A helical minibinder against a peptidase C39-like domain

The starting design is a 63-residue minibinder that lays its first and third helices against a peptidase C39-like domain-containing protein from Rhizobiaceae. All structures and binding outcomes here are computed, and none has been measured.

Target sequence: MSPTPYRQGRLDSLCGIYALINGFVHARRHDPLRYFPTKRLFMTLVERMAKIRGDTSFCGDGIDYDEFRKLAKAACRFHREEGNQFELLSPKALLDQPYPKKASDDVARREWFRAASAIPDAAVILDINTPWMSHWSVLAGVDGDRLLLFDSNGMRGIAMASTQAFLVIRMMGTSPA

Starting design: MDHEELQEEAAGVLWKFVLRKYGKSPDSDKLRRLSKAIKTSKDKEKAMRAFMEELKRVNRKRR

Predicted complex (target, then binder):
């Protein structure tokens, strides 16, 4: 049975932390027996974010991209200490082709996301922005110009144009000693 | 088990951070009570909402 995403409930502005946790869940979706201390990771990430910000205002304001990257690095470090190797990757490091940055390259972008979503031990975590919403989520697939989501708030998909930034995580094949 | 328990753990971390950052106060005491109430509440979504609203109020007050 495929894993389901953790749901944020009324923790409205913590979608970034949930997206990061769900990114790791999604990246390991084909290794369901691997140990994954989700509760301890979540507690660690909440405390780390409060330290990065200097207060708990992220519970109202959310998490920006630069803060999220720091948090993702801390999460990878947490996992390494638990015997699980996850790495943050550039788009080039994930696929043989760079992510197309030109606004007119919608076909190439769609194909990049489709290829990335097919990597069995990787997850793409999306920074989604519309005029009405800022949200972090995890790429689950592609359907035309829509990105399908493994989402903490039940969103099924968003327009591909709604995301201009993302992070890639990948589970490496290192076994615990 | 893991969804509601995870939310309860997050609330615990947050009120303790307020205590460490700003010291013991009526604000930290209220957040502590609201966090503990989540564990026993029959309507955990409502209890969590109450906690988050109070946390947002405390953050606004301290800015």
């Amino acid at each position: 049975m495929s894993p389901t995403p953790y749901r944020q409930g009324r923790l409205d502005s913590l979608c970034g932390i949930y997206a990061l946790i769900n990114g790791f869940v999604h990246a390991r979706r084909h290794d369901p027996l691997r140990y994954f201390p989700t509760k301890r990771l979540f507690m660690t990430l909440v405390e780390r974010m409060a330290k990065i910000r200097g207060d708990t205002s992220f519970c109202g304001d959310g998490i920006d991209y630069d803060e999220f990257r720091k948090l993702a690095k801390a999460a990878c470090r947490f996992h390494r200490e638990e015997g699980n190797q996850f790495e943050l990757l550039s788009p080039k490091a994930l696929l043989d082709q760079p992510y197309p940055k030109k606004a007119s390259d919608d076909v190439a972008r769609r194909e990049w996301f489709r290829a990335a979503s097919a990597i069995p031990d990787a997850a793409v975590i999306l920074d989604i922005n519309t005029p009405w919403m800022s949200h972090w989520s995890v790429l689950a697939g592609v359907d035309g110009d829509r990105l399908l989501l493994f989402d903490s708030n039940g969103m099924r998909g968003i327009a591909m144009a709604s995301t201009q930034a993302f992070l890639v995580i990948r589970m490496m094949g290192t076994s615990p000693a | 088990m893991d969804h509601e328990e995870l939310q309860e753990e997050a609330a615990g971390v947050l009120w303790k951070f307020v205590l460490r950052k700003y010291g013991k106060s009526p604000d930290s005491d209220k957040l502590r009570r609201l966090s503990k109430a989540i564990k026993t509440s029959k309507d955990k979504e409502k209890a969590m909402r109450a906690f988050m609203e109070e946390l947002k109020r405390v953050n606004r007050k301290r800015r």

Along helix 1 of the binder, L6, A10, V13, L14 and F17 form a nonpolar stripe that runs from target Y18 and F42, across M43 and V46, to A50 and T56. Binder H3 and K21 hydrogen-bond to the target backbone at either end. On helix 3, M48, M52 and L55 cover target L11 and C59, while binder N59 hydrogen-bonds to target T56. Each step is compared with the baseline, the best design so far.

The first step combines H3->Q, Q7->I and K56->Y. With these replacements applied, predicted binding is maintained. Binder positions 3 and 7 give up their hydrogen bonds to the backbone of target R7 and Q8, while I7 still rests on target L11 and Y56 on target G60. A new salt bridge between binder D43 and target R10 may offset the losses. The baseline is unchanged.

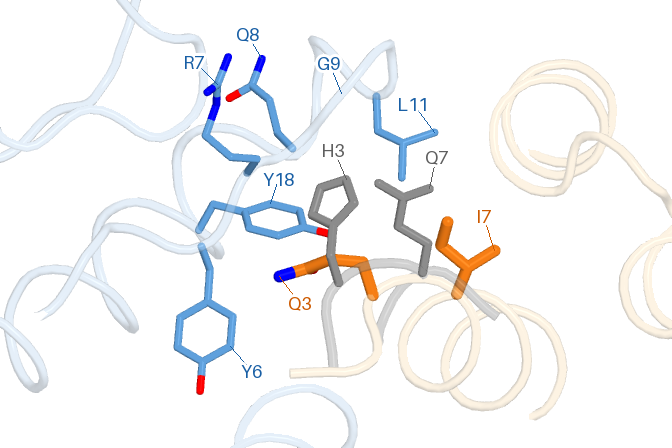
H3->Q and Q7->I near target R7, Q8 and L11, with old side chains in gray, new ones in orange and target residues in blue. Dashes in these pictures mark polar contacts in a single prediction; the description keeps to bonds found in a majority of the models.

When F17->W, V18->L and R63->Q are introduced, modelled binding holds steady. Tryptophan covers the same patch as phenylalanine, target A50, G54, D55 and T56, and the longer L18 settles against target T56. Binder Q63 makes no lasting contact. The patch seems to accept a larger ring without evident benefit, and the replacements are not kept.

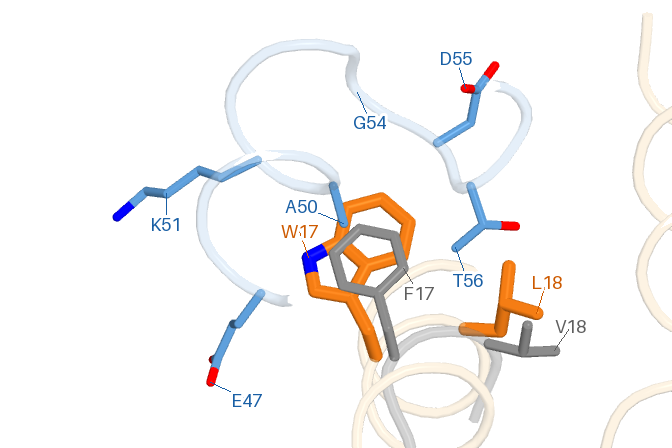
F17->W and V18->L beside target A50, G54, D55 and T56.

For the variant with D2->L, V13->I and L55->Q, we would expect binding to be far weaker than the baseline's. In the baseline, binder V13 sits against target M43, V46 and E47, binder L55 lies on target C59, and binder D2 has no stable partner. The variant cannot be placed reliably, so its contacts are unknown. Crowding at position 13 or a polar amide at position 55 could be responsible, and all three replacements are dropped.

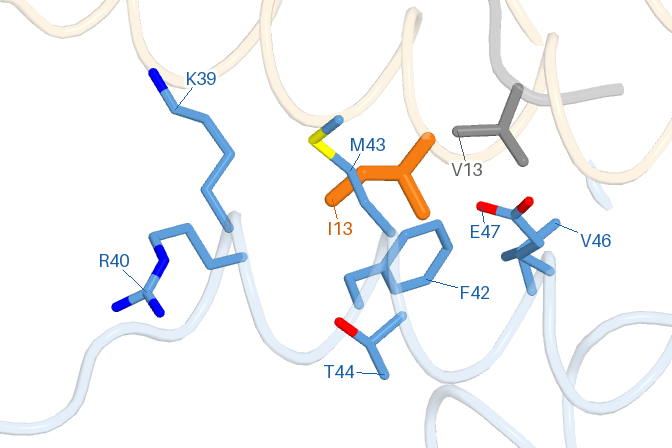
V13->I, laid onto the earlier design's pose, near target M43, V46 and E47.

The R49->K replacement is predicted to leave the binder just as able to bind the target. Binder R49 lies close to target R10, and lysine preserves that pairing of positive charges, so any repulsion probably persists. The baseline keeps its arginine.

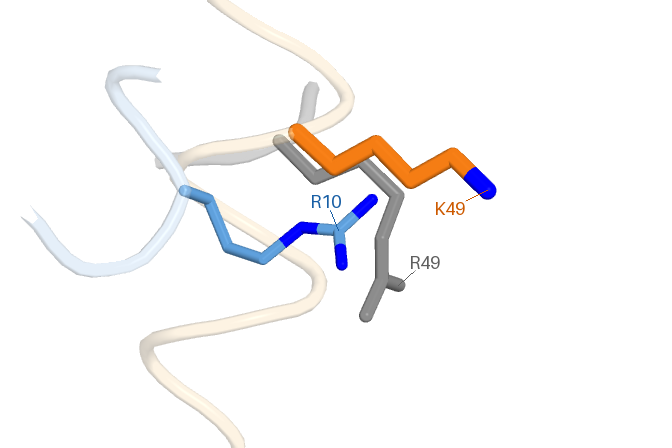
R49->K next to target R10.

As for K21->V with L55->E, computed binding suffers badly. Valine cannot supply the side-chain hydrogen bond that lysine offers the backbone of target G54, and glutamate brings a charge to where leucine meets target C59. Either could be costly, but no dependable bound arrangement emerges to show what happens. The pair is discarded.

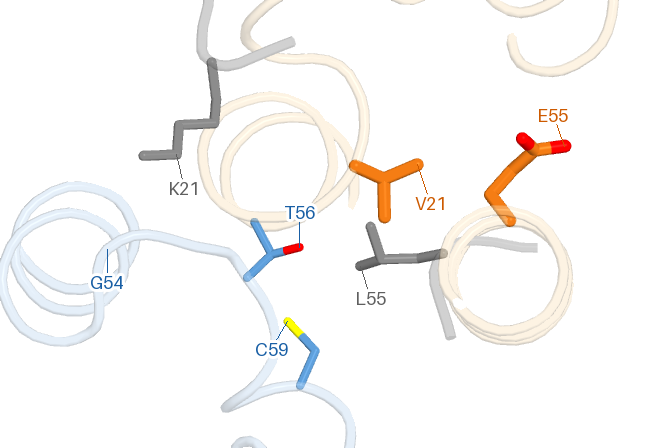
L55->E and K21->V, laid onto the earlier design's pose, with target G54, T56 and C59.

With K21->R applied alone, binding is expected to be maintained. Arginine makes the same hydrogen bond to the backbone of target G54, which suggests that either long, positively charged donor serves here. The baseline stays as it is.

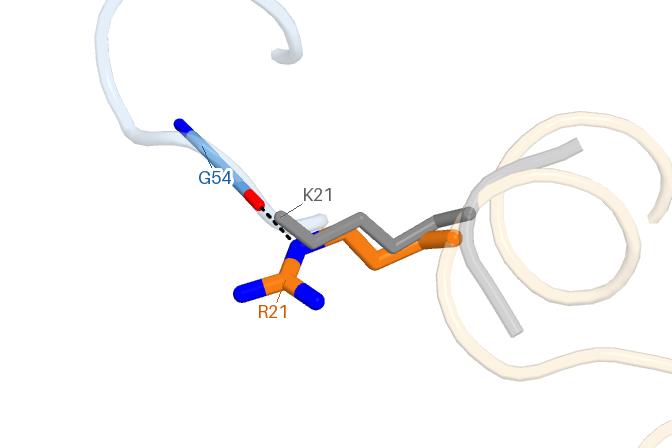
K21->R beside target G54.

When H3->N, L14->E and M52->R enter the baseline, predicted binding declines sharply. Binder L14 normally nestles against target V46, T56 and C59, binder M52 against target L11 and C59, and binder H3 bonds to the backbone of target R7. The variant has no trustworthy placement. Burying charges on a largely nonpolar surface is a plausible cause, although the replacements cannot be judged separately, and none is retained.

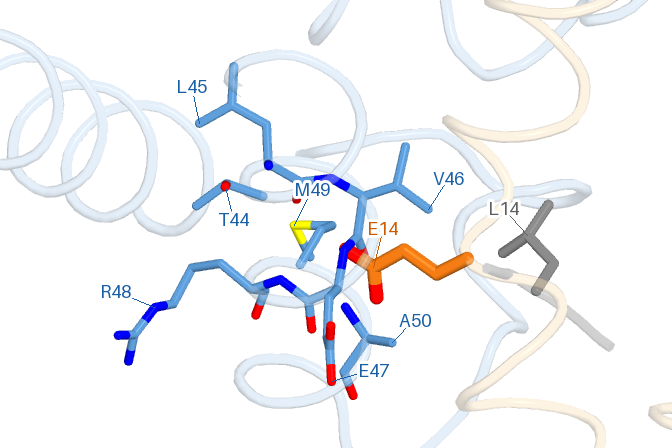
L14->E, laid onto the earlier design's pose, near target V46, M49 and A50.

For the R63->S variant, we would expect binding on par with the baseline's. The binder's terminal arginine only grazes target S57 and D61, and serine holds no contact, so this end of the chain appears to contribute little. The replacement is not adopted.

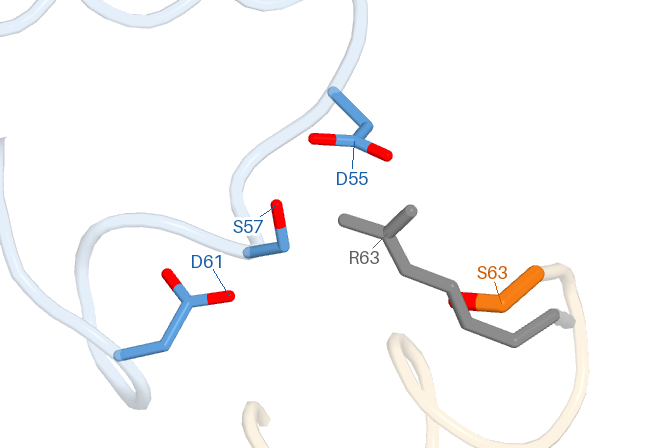
R63->S with target D55, S57 and D61.

The E9->G replacement is predicted to leave the binder better able to bind the target. Glutamate in helix 1 presses against target K39 and M43, whereas glycine only brushes M43, and farther along the helix binder F17 gains contact with target K51. Glycine usually destabilizes a helix, but removing a charged side chain from beside the methionine may let this one seat more comfortably. The variant becomes the baseline.

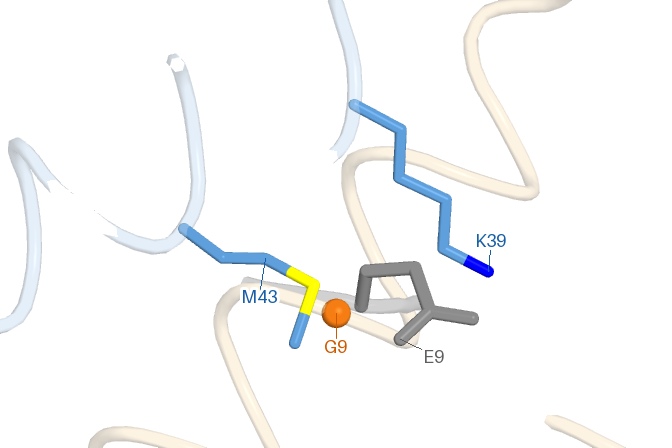
E9->G facing target K39 and M43.

In the case of E8->V with G12->Y, modelled binding improves. Binder position 8 has no persistent target contact before or after, and the new tyrosine only skims target M43, so the contacts do not explain the gain. Replacing a glycine may steady helix 1, but neither change is tested alone. Both are carried forward.

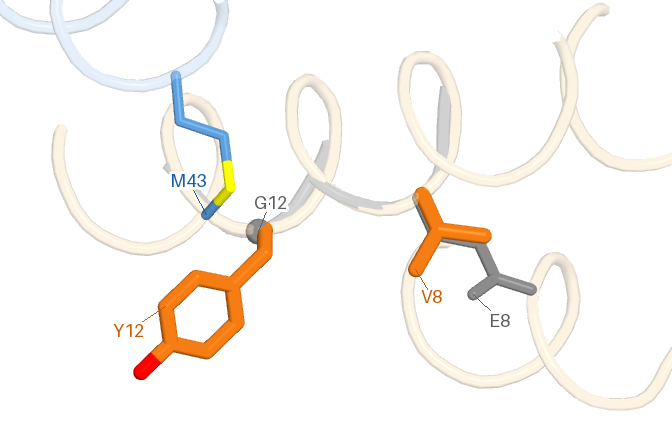
G12->Y and E8->V with target M43.

With L6->W and L14->V applied, predicted binding is reduced. Tryptophan keeps the leucine's contacts with target Y6, Y18, T38, K39 and F42 and also reaches I21. The shorter V14, however, loses target V46 and C59 and retains only T56. That loss of central packing may outweigh anything the ring adds, and the baseline keeps both leucines.

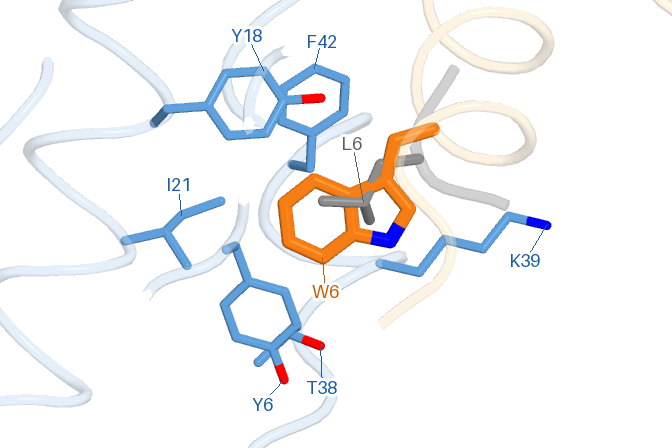
L6->W among target Y6, Y18, I21, T38, K39 and F42.

When G9->E restores the original glutamate, computed binding declines steeply. The side chain again lies against target K39 and M43 and even forms a salt bridge with K39, while binder F17 loses target K51. This mirrors the earlier step at position 9 and supports the inference that glutamate disturbs the seating of the helix by more than a salt bridge can repay. The baseline retains G9.

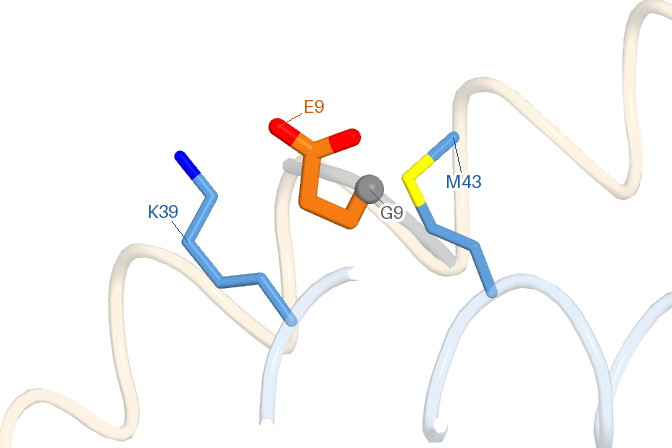
G9->E beside target K39 and M43.

For the variant with M1->S, D2->M and K36->E, we would expect binding to be stronger than the baseline's. Contact with target Y6 passes from M1, in the binder's opening loop, to M2 in helix 1, where a methionine may be held more firmly against the ring. Binder position 36, in helix 2, has no regular target contact in either form. The credit cannot be divided, and all three join the baseline.

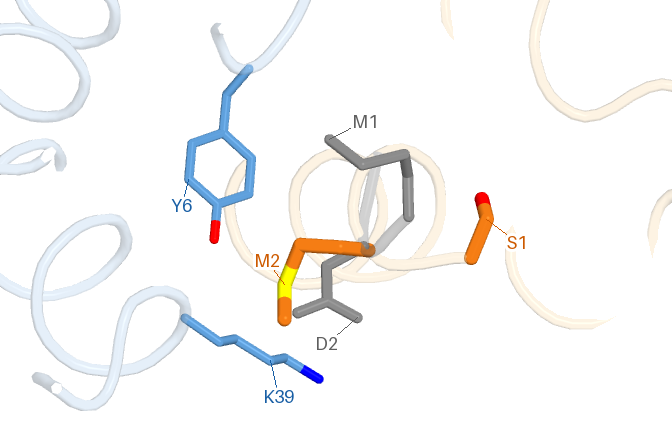
M1->S and D2->M near target Y6 and K39, with the old binder laid onto the new pose.

Together, V13->F, E45->D and R63->K are predicted to leave the binder much less able to bind the target. Phenylalanine adds target A50 to the valine's contacts, but binder L14 loses target V46 and binder F17 loses target K51. Binder D45 still meets target R10, and K63 only lightly touches target S57 and D61. The ring may wedge its neighbours away from the surface, and a new salt bridge from binder K56 to target D12 does not rescue the variant. It is set aside.

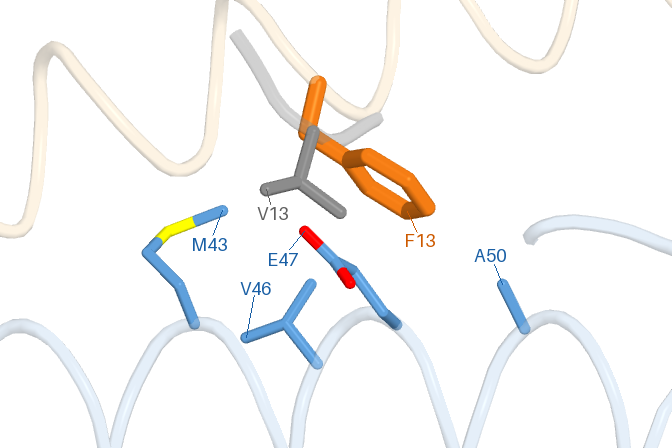
V13->F against target M43, V46, E47 and A50.

As for V13->A, R49->A and N59->E, modelled binding suffers heavily. Binder A13 keeps target V46 but no longer reaches M43 or E47. Binder A49 removes the positive charge beside target R10 and touches target L11. Binder E59 preserves the hydrogen bonds to target T56, yet places a negative charge next to target D55. Lost packing and new repulsion could both contribute, masking any benefit at position 49. The baseline stands.

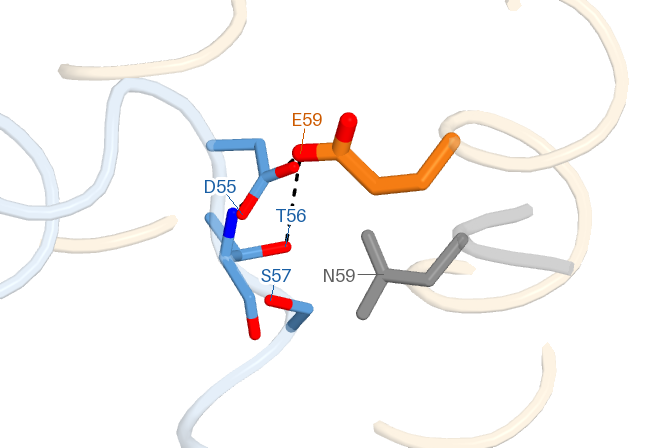
N59->E near target D55, T56 and S57.

With N59->M applied alone, binding is expected to be greatly reduced. Asparagine hydrogen-bonds to both the backbone and the side chain of target T56, whereas methionine merely leans on target D55. Binder F17, K21 and M48 also lose some packing, which suggests that the small amide helps position the wider interface. The baseline keeps N59.

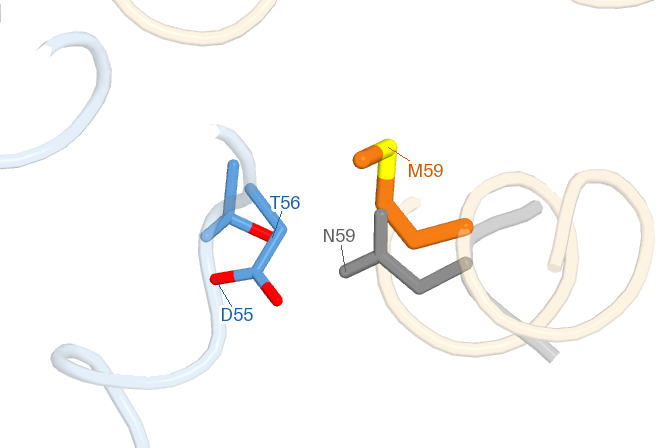
N59->M beside target D55 and T56, with the old binder laid onto the new pose.

When F17->N and K21->H are introduced, predicted binding falls markedly. Phenylalanine spans target A50, K51, G54, D55 and T56, of which asparagine keeps only A50, while adding a hydrogen bond to target E47. Histidine preserves the bond to the backbone of target G54, so the missing ring at position 17 is the likelier cause, though it is not isolated. Neither replacement is kept.

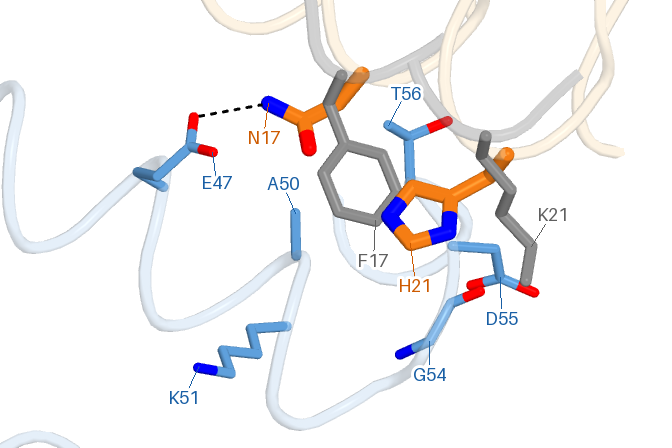
F17->N and K21->H with target E47, A50, K51, G54, D55 and T56.

For the L6->Q variant, we would expect binding to be far weaker than the baseline's. Binder L6 fits against target Y18, K39 and F42, and with glutamine there the binder finds no reliable position on the target. A polar amide presumably loses its water at this aromatic patch without gaining suitable partners. The leucine stays.

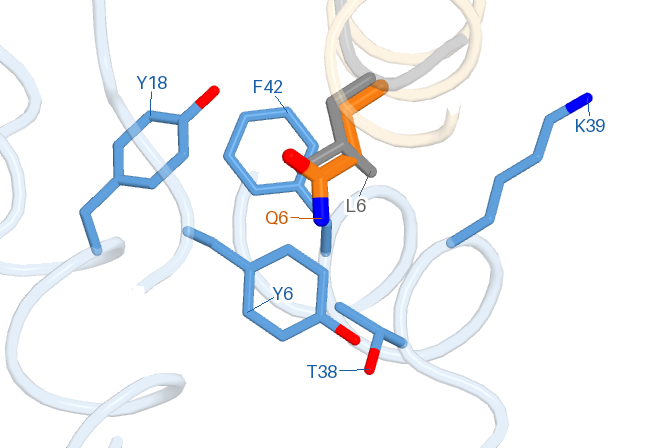
L6->Q among target Y6, Y18, T38, K39 and F42.

The best design overall carries M1->S, D2->M, E8->V, E9->G, G12->Y and K36->E. It is predicted to bind far better than the starting design, and its interface is modelled with confidence.

Final design: SMHEELQVGAAYVLWKFVLRKYGKSPDSDKLRRLSEAIKTSKDKEKAMRAFMEELKRVNRKRR

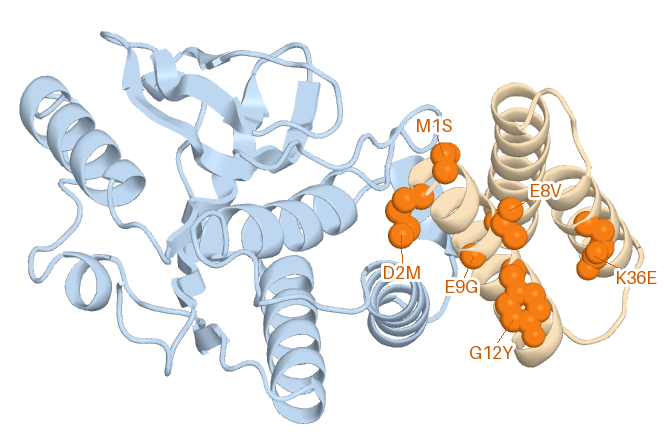
The whole final complex, with the target in pale blue, the binder in pale orange and the side chains that differ from the start as orange spheres.

Against this target, the predictions favor a closely fitted nonpolar stripe on binder helix 1: leucine at position 6 for target Y18 and F42, valine at 13 for target M43 and V46, leucine at 14 for target V46 and C59, and an aromatic ring at 17 for the patch around target A50 and T56. On helix 3 they favor nonpolar residues at 52 and 55 over target C59, and asparagine at 59 to hydrogen-bond with target T56. Lysine or arginine at binder position 21 suits the backbone of target G54. Glycine is preferred to glutamate at binder position 9, while M2 and Y12 are supported only as parts of favorable combinations.

The predictions most directly disfavor glutamine at binder position 6, glutamate at 9 and methionine at 59. Less certainly, because the replacements come in groups, they argue against resizing position 13, shortening 14, removing the ring at 17, adding polar or charged groups at 14, 52 or 55, and placing a negative charge beside target D55. An extra contact or salt bridge appears to be worth little when it comes at the expense of the central packing.